# Editing a minibinder against a YhbY-family RNA-binding protein

The target, a YhbY-family RNA-binding protein from Peptoniphilus: MITGKQRAELKKLSHGMRPLLQVGKNGITPALIKQVDALLEDHELVRITLLQNTAVSLEEAGRELTEALGAEFVQAIGSKLTIYRPSEENPKIVLE

The starting design, a 68-residue minibinder: SEEEEILKALEPLEKEREATDDVKILEKILEILEAGFKEARKKGASFEIKVPFRRLITLVKWKINALQ

This is the structural model for those sequences.
């Protein structure tokens, strides 16, 4: 579990990031979880857009994705969720 | 199969996580899970195995945090 200071640093690193994935009418599916798992391994820090027609709230998506993937919550603003997980193969982001 | 045996081994740990509020017991469960997950990764465990491991590890960590 990351500290508030570490979360603040991750928010700073995520500034201006483009979303890598969208959540639509089907919500959080096993296929989506698998896609986000791969994105976390590749990028460590991932931003996701919830489309207006999504079946889940931003809070629900954040909880489900972080729980299923062992990821950390970073930020939820508007329709965008940012989560973090260090790469197993090639960690790049260093937190104090 | 080996994967079925791994998933079955998680069941008693999940039950114990639900049943206990003893942080020392929860910390032992976490150690077992993290060691098992590390071993599973070394053996090339599938996504279908890694998700249940990660989920249970996360839930144990959250319970430890909530009790402190």
């Amino acid at each position: 579990m990351i500290t508030g200071k570490q979360r603040a640093e991750l928010k700073k690193l995520s500034h201006g990031m483009r979303p890598l994935l969208q959540v639509g009418k089907n919500g959080i599916t096993p296929a989506l979880i698998k896609q986000v798992d791969a994105l976390l391994e590749d990028h460590e820090l991932v931003r996701i857009t919830l489309l207006q027609n999504t079946a889940v709230s931003l809070e629900e998506a954040g909880r489900e994705l972080t729980e299923a993937l062992g990821a950390e919550f970073v930020q939820a603003i508007g329709s965008k969720l940012t989560i973090y997980r260090p790469s197993e193969e090639n960690p790049k982001i260093v937190l104090e | 199969s080996e994967e079925e045996e791994i998933l079955k081994a998680l069941e008693p740990l999940e039950k114990e996580r639900e049943a206990t509020d003893d942080v020392k017991i929860l910390e032992k469960i976490l150690e077992i899970l993290e060691a098992g997950f590390k071993e599973a990764r070394k053996k090339g465990a599938s996504f279908e195995i890694k998700v249940p491991f990660r989920r249970l590890i996360t839930l144990v960590k959250w319970k430890i945090n909530a009790l402190q």

The site took in the target's helical residues I33, K34, D37 and R63 to L69, along with loop residues M1, R85 and E88. The binder met this largely acidic surface mainly through helix 3, with R41 reaching in from helix 2. All structures and binding effects described here were computed, not measured. Each mutant was made from the best design so far, called the baseline, and compared with it.

## Helix 3 and the target's acidic side chains

The T58W substitution was predicted to reduce affinity for the target. The binder's T58 had rested against the target's E67, whereas the tryptophan mutant could not be placed reliably. The larger ring may have been hard to accommodate among these neighbours, and the starting design remained the baseline.

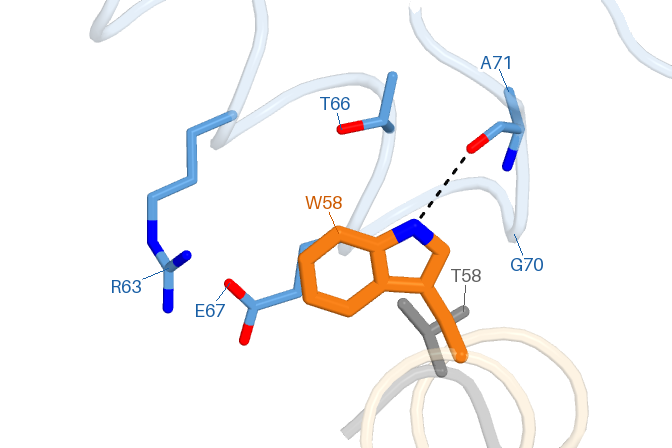
T58W near target R63, T66, E67, G70 and A71, with the old side chain gray, the new one orange and target residues blue. Here and below, any dashes link polar atoms that lie close in one sampled model; the discussion ignores those that don't recur across predictions.

Our calculations indicated that R54D strongly disfavored complex formation. The binder's R54 had formed salt bridges with the target's D37 and E88 and leaned on L69, despite lying near the positive R85. Aspartate gave no dependable pose, plausibly because it brought a short, negative side chain to acidic partners.

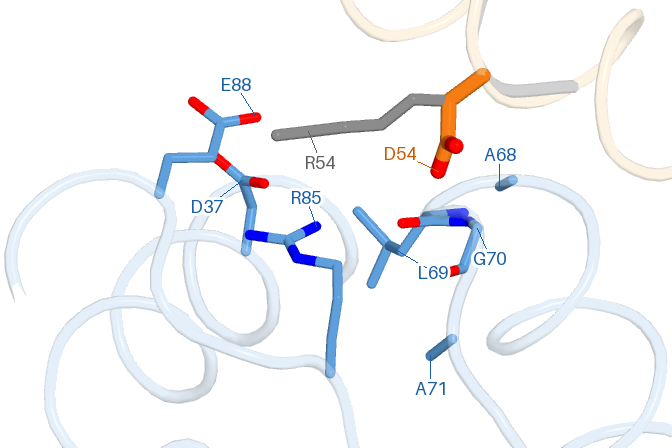
R54D laid onto the earlier pose, with target D37, L69, R85 and E88.

One would expect the R54K mutant to bind much more weakly than the baseline. Its placement was uncertain even though the positive charge survived. Arginine's longer reach and flat guanidinium group, which donates hydrogen bonds in several directions, may have been needed to span the target's D37 and E88.

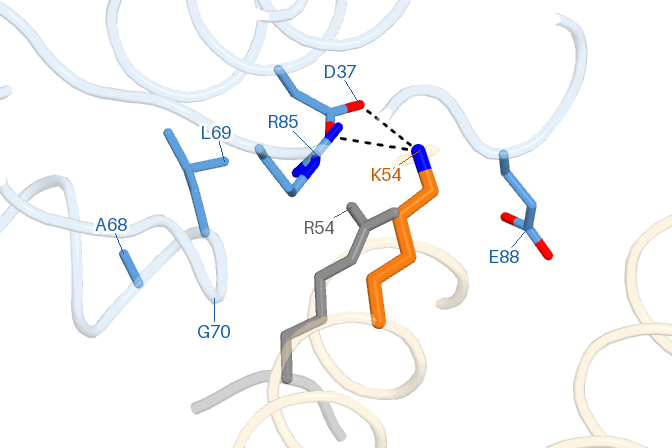
R54K beside target D37, L69, R85 and E88.

In this model, W62P appeared to leave the binder far worse at binding. The binder's W62 had lain against the target's R63 and E67, and the mutant found no convincing fit. Proline removes the ring and lacks a backbone amide hydrogen, so it probably disturbed helix 3 too.

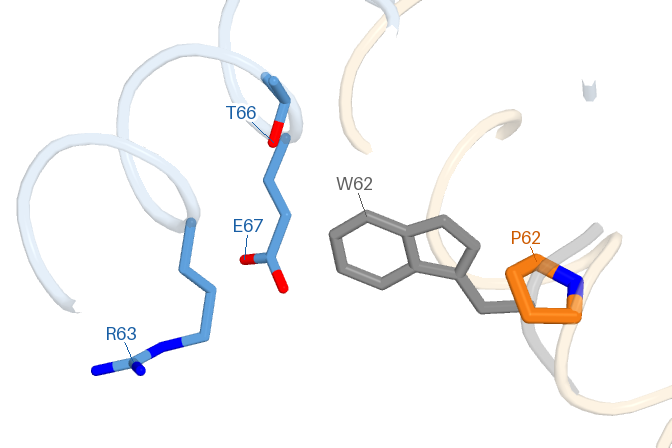
W62P near target R63, T66 and E67.

With E48D+R55Y, the prediction was simple: much weaker binding. The binder's E48 had only grazed the target's K34, but R55 had paired with E64 and E67 and packed against E67 and A68. The mutant's position was unresolved. Losing the arginine's charge was a likely cause, although the edits could not be separated here.

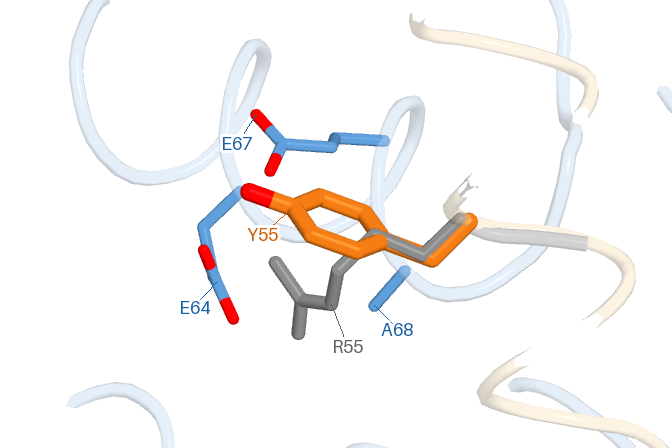
R55Y laid onto the earlier pose, with target E64, E67 and A68.

## Around the target's E88 and E67

Relative to the baseline, R41K seemed to leave predicted complex formation about the same. Lysine on helix 2 kept the salt bridge that arginine had made with the target's E88, suggesting that either positive group could serve there. With no gain, the edit was not carried forward.

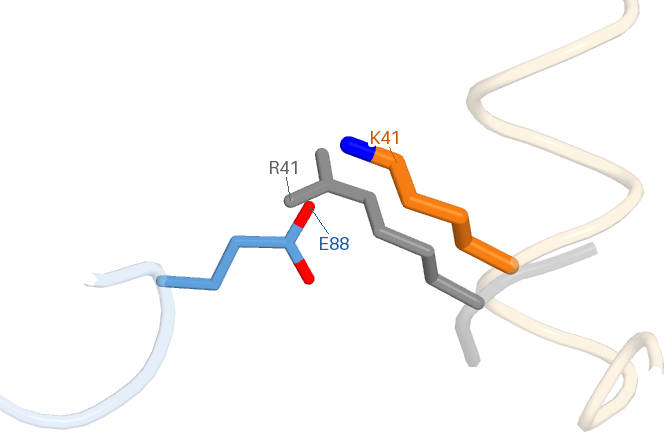
R41K beside target E88.

The R54E substitution was predicted to reduce affinity sharply. Glutamate reaches farther than aspartate, yet it too yielded no trustworthy complex. Where arginine had attracted the target's D37 and E88, a carboxylate would presumably repel them, and the nearby R85 apparently offered too little compensation.

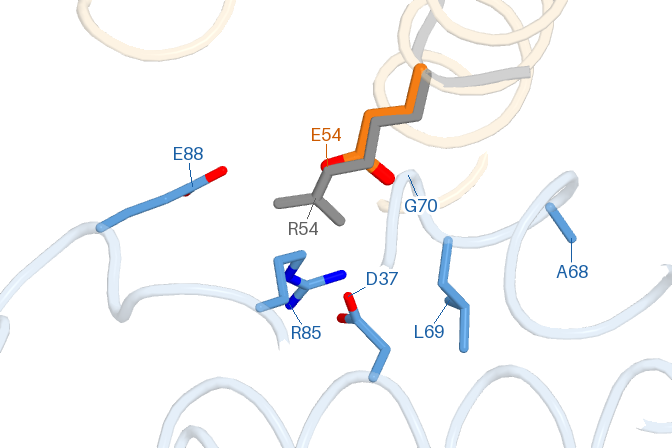
R54E laid onto the earlier pose, with target D37, L69, R85 and E88.

According to our calculations, K50R+T58S strongly disfavored complex formation. The binder's K50 had bridged to the target's E88, and T58 had touched E67. One edit reshaped a positive side chain and the other removed a methyl group, yet the docking became uncertain. The contacts did not reveal which mattered.

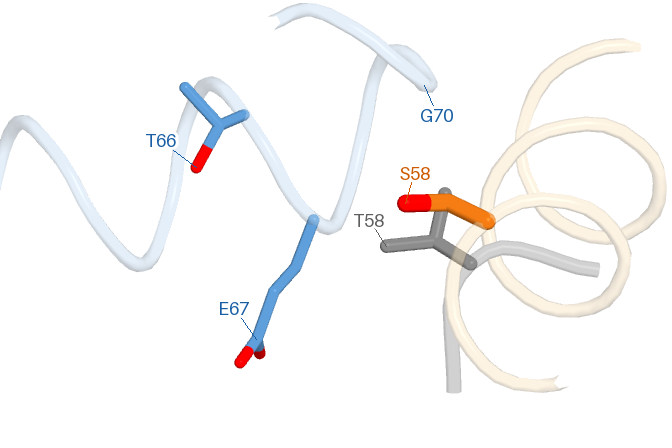
T58S near target T66, E67 and G70.

The V51I+W62F mutant would be expected to bind more weakly. The binder's V51 had scarcely reached the target's A68, while W62 had covered parts of R63 and E67. Both replacements stayed hydrophobic, but no reliable arrangement emerged, and neither could be blamed individually.

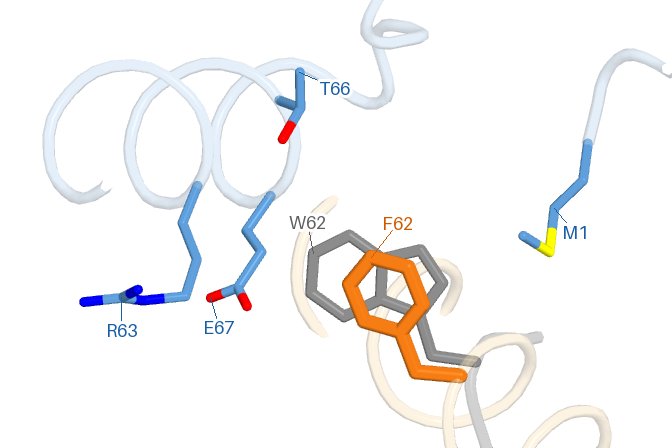
W62F near target M1, R63, T66 and E67.

R55Q appeared, in the model, to make the binder much worse at binding. Neutral glutamine cannot reproduce arginine's salt bridges to the target's E64 and E67, and the mutant lacked a well-defined pose. Together with the tyrosine-containing mutant, this suggested that binder position 55 needed its charge or its reach.

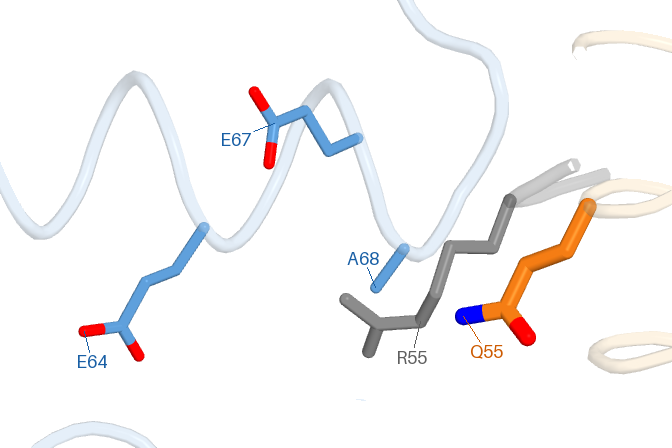
R55Q beside target E64, E67 and A68.

For R54Q, the forecast came down to weaker binding. Glutamine gave up the ionic pairing with the target's D37 and E88, and its placement was again doubtful. Every replacement had now lost to arginine, pointing to shape as well as charge, though the contacts did not explain why glutamine cost less than lysine. The baseline was still the starting design.

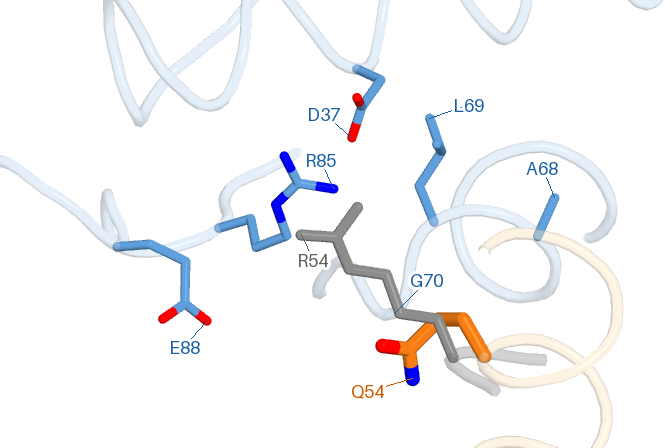
R54Q beside target D37, L69, R85 and E88.

## The two ends of the helix 3 face

Compared with the baseline, W62R seemed to favor complex formation in the calculations. Tryptophan had simply packed against the target's R63 and E67. Arginine gave up R63 but kept the E67 packing, adding a salt bridge to E67 and a hydrogen bond to T66, which probably suited this polar surface better. The binder's V51 also settled against the target's A68. This mutant became the baseline.

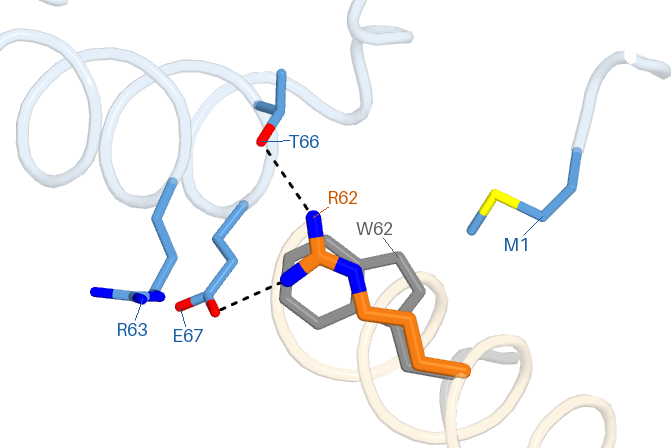
W62R beside target M1, R63, T66 and E67.

The F47D+R62W substitutions were predicted to lower affinity greatly. The binder's F47 had spread over the target's I33, K34 and D37, but aspartate touched only K34. The pose changed, and the restored tryptophan lay against the target's M1, G70, A71 and E72 instead of T66 and E67. Losing the phenyl ring may have loosened an anchor, but this mutant also undid the previous gain, and it was dropped.

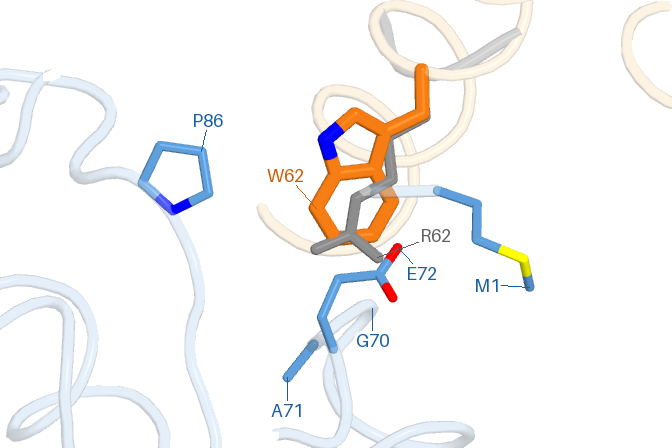
R62W with the old binder laid onto the new pose, near target M1, G70, A71 and E72.

Our calculations showed V51L strongly favoring complex formation. Valine had touched the target's A68, whereas the longer leucine reached I33, probably making a better hydrophobic fit. Leucine also tends to suit helices better. Elsewhere, binder E48 gained a salt bridge to target K34 and binder N65 met target M1, while binder R55 lost its E64 bridge and its packing on E67. V51L joined W62R in the baseline.

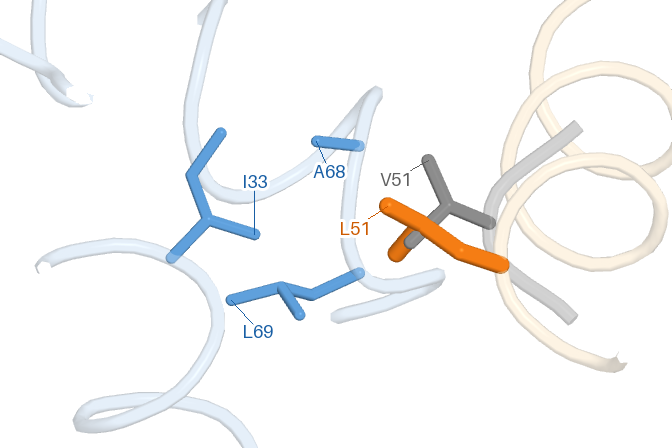
V51L among target I33, A68 and L69.

## Helix 2 and the target's E88 loop

One would expect the F37L mutant to bind less tightly than this baseline. The binder's F37 had only brushed the target's E88, and leucine made no lasting contact. Binder R54 also stopped packing against target R85, so the ring may have helped position the interface indirectly. Phenylalanine was retained.

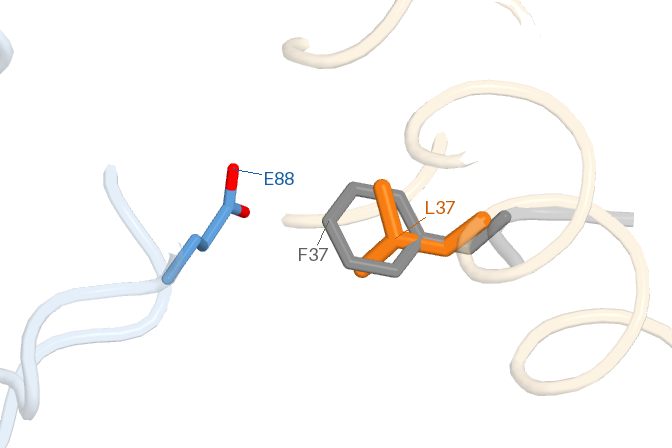
F37L near target E88.

## The turn at the target's G70 and A71

In the model, T58W+K61E appeared to leave the binder better at binding. Threonine had touched only the target's E67, but tryptophan lay across R63, T66, E67 and G70 and hydrogen-bonded to the backbone of T66 and A71. Binder K61 had made no persistent contact, and E61 sat near the target's like-charged E72, hardly an obvious benefit.

Binder R62 left the target's T66 and E67 for M1 and E72, while binder L51 gained target L69 and binder R55 packed against target E67 again. Both edits entered the baseline. T58W had lost in the starting design, so its value presumably depended on the changes at binder positions 51, 61 or 62.

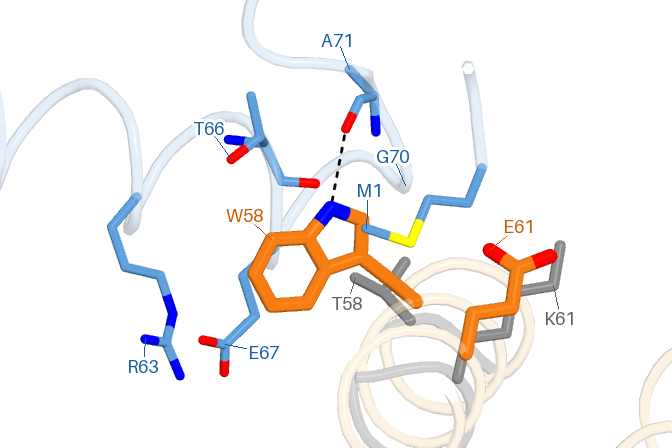
T58W+K61E near target M1, R63, T66, E67, G70 and A71.

The verdict on W58T was weaker predicted binding. Threonine again touched only the target's E67, giving up the broad packing and backbone hydrogen bonds. Binder R62 returned from the target's M1 and E72 to T66 and E67, evidently without making up the loss. Because E61 stayed in place, this mutant isolated a benefit from W58, which was kept.

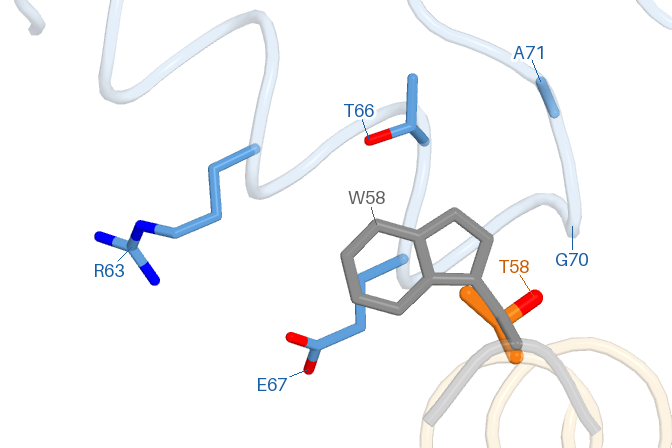
W58T beside target R63, T66, E67, G70 and A71.

## The whole interface

The best design carried V51L+T58W+K61E+W62R. It was predicted to bind far better than the start, with a confidently modelled interface.

Its sequence: SEEEEILKALEPLEKEREATDDVKILEKILEILEAGFKEARKKGASFEIKLPFRRLIWLVERKINALQ

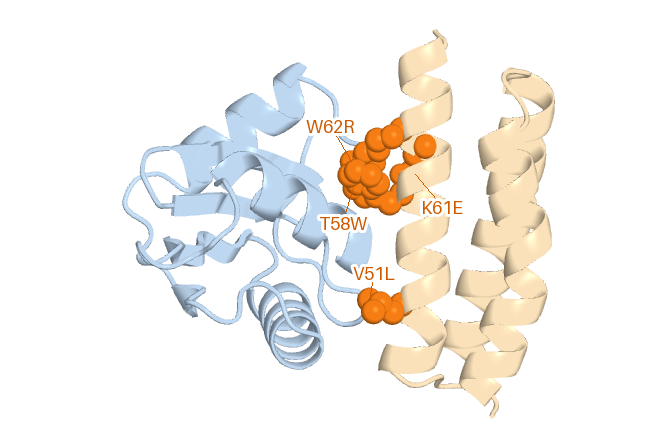
The final complex, with the target pale blue, the binder pale orange and the side chains that differ from the start as orange spheres.

The predictions favored a helix combining hydrophobic packing with positive side chains. Leucine at binder position 51 fitted the target's I33 and L69, beside F47 on I33, K34 and D37. Tryptophan at binder position 58 covered the target's turn around G70, but helped only in the edited background. Arginine was preferred at binder position 54, facing target E88, at 55, facing E67, and at 62, finally facing M1 and E72. Binder K50 and R41 also paired with target E88, and position 41 accepted lysine. Binder E48 complemented target K34, while the value of E61 remained unsettled.

The calculations argued against replacing binder R54, even with lysine, neutralizing R55, putting proline into helix 3, or trading F37 for leucine. Positive charge suited this target in the models, but side-chain shape and neighbouring residues appeared to matter as well.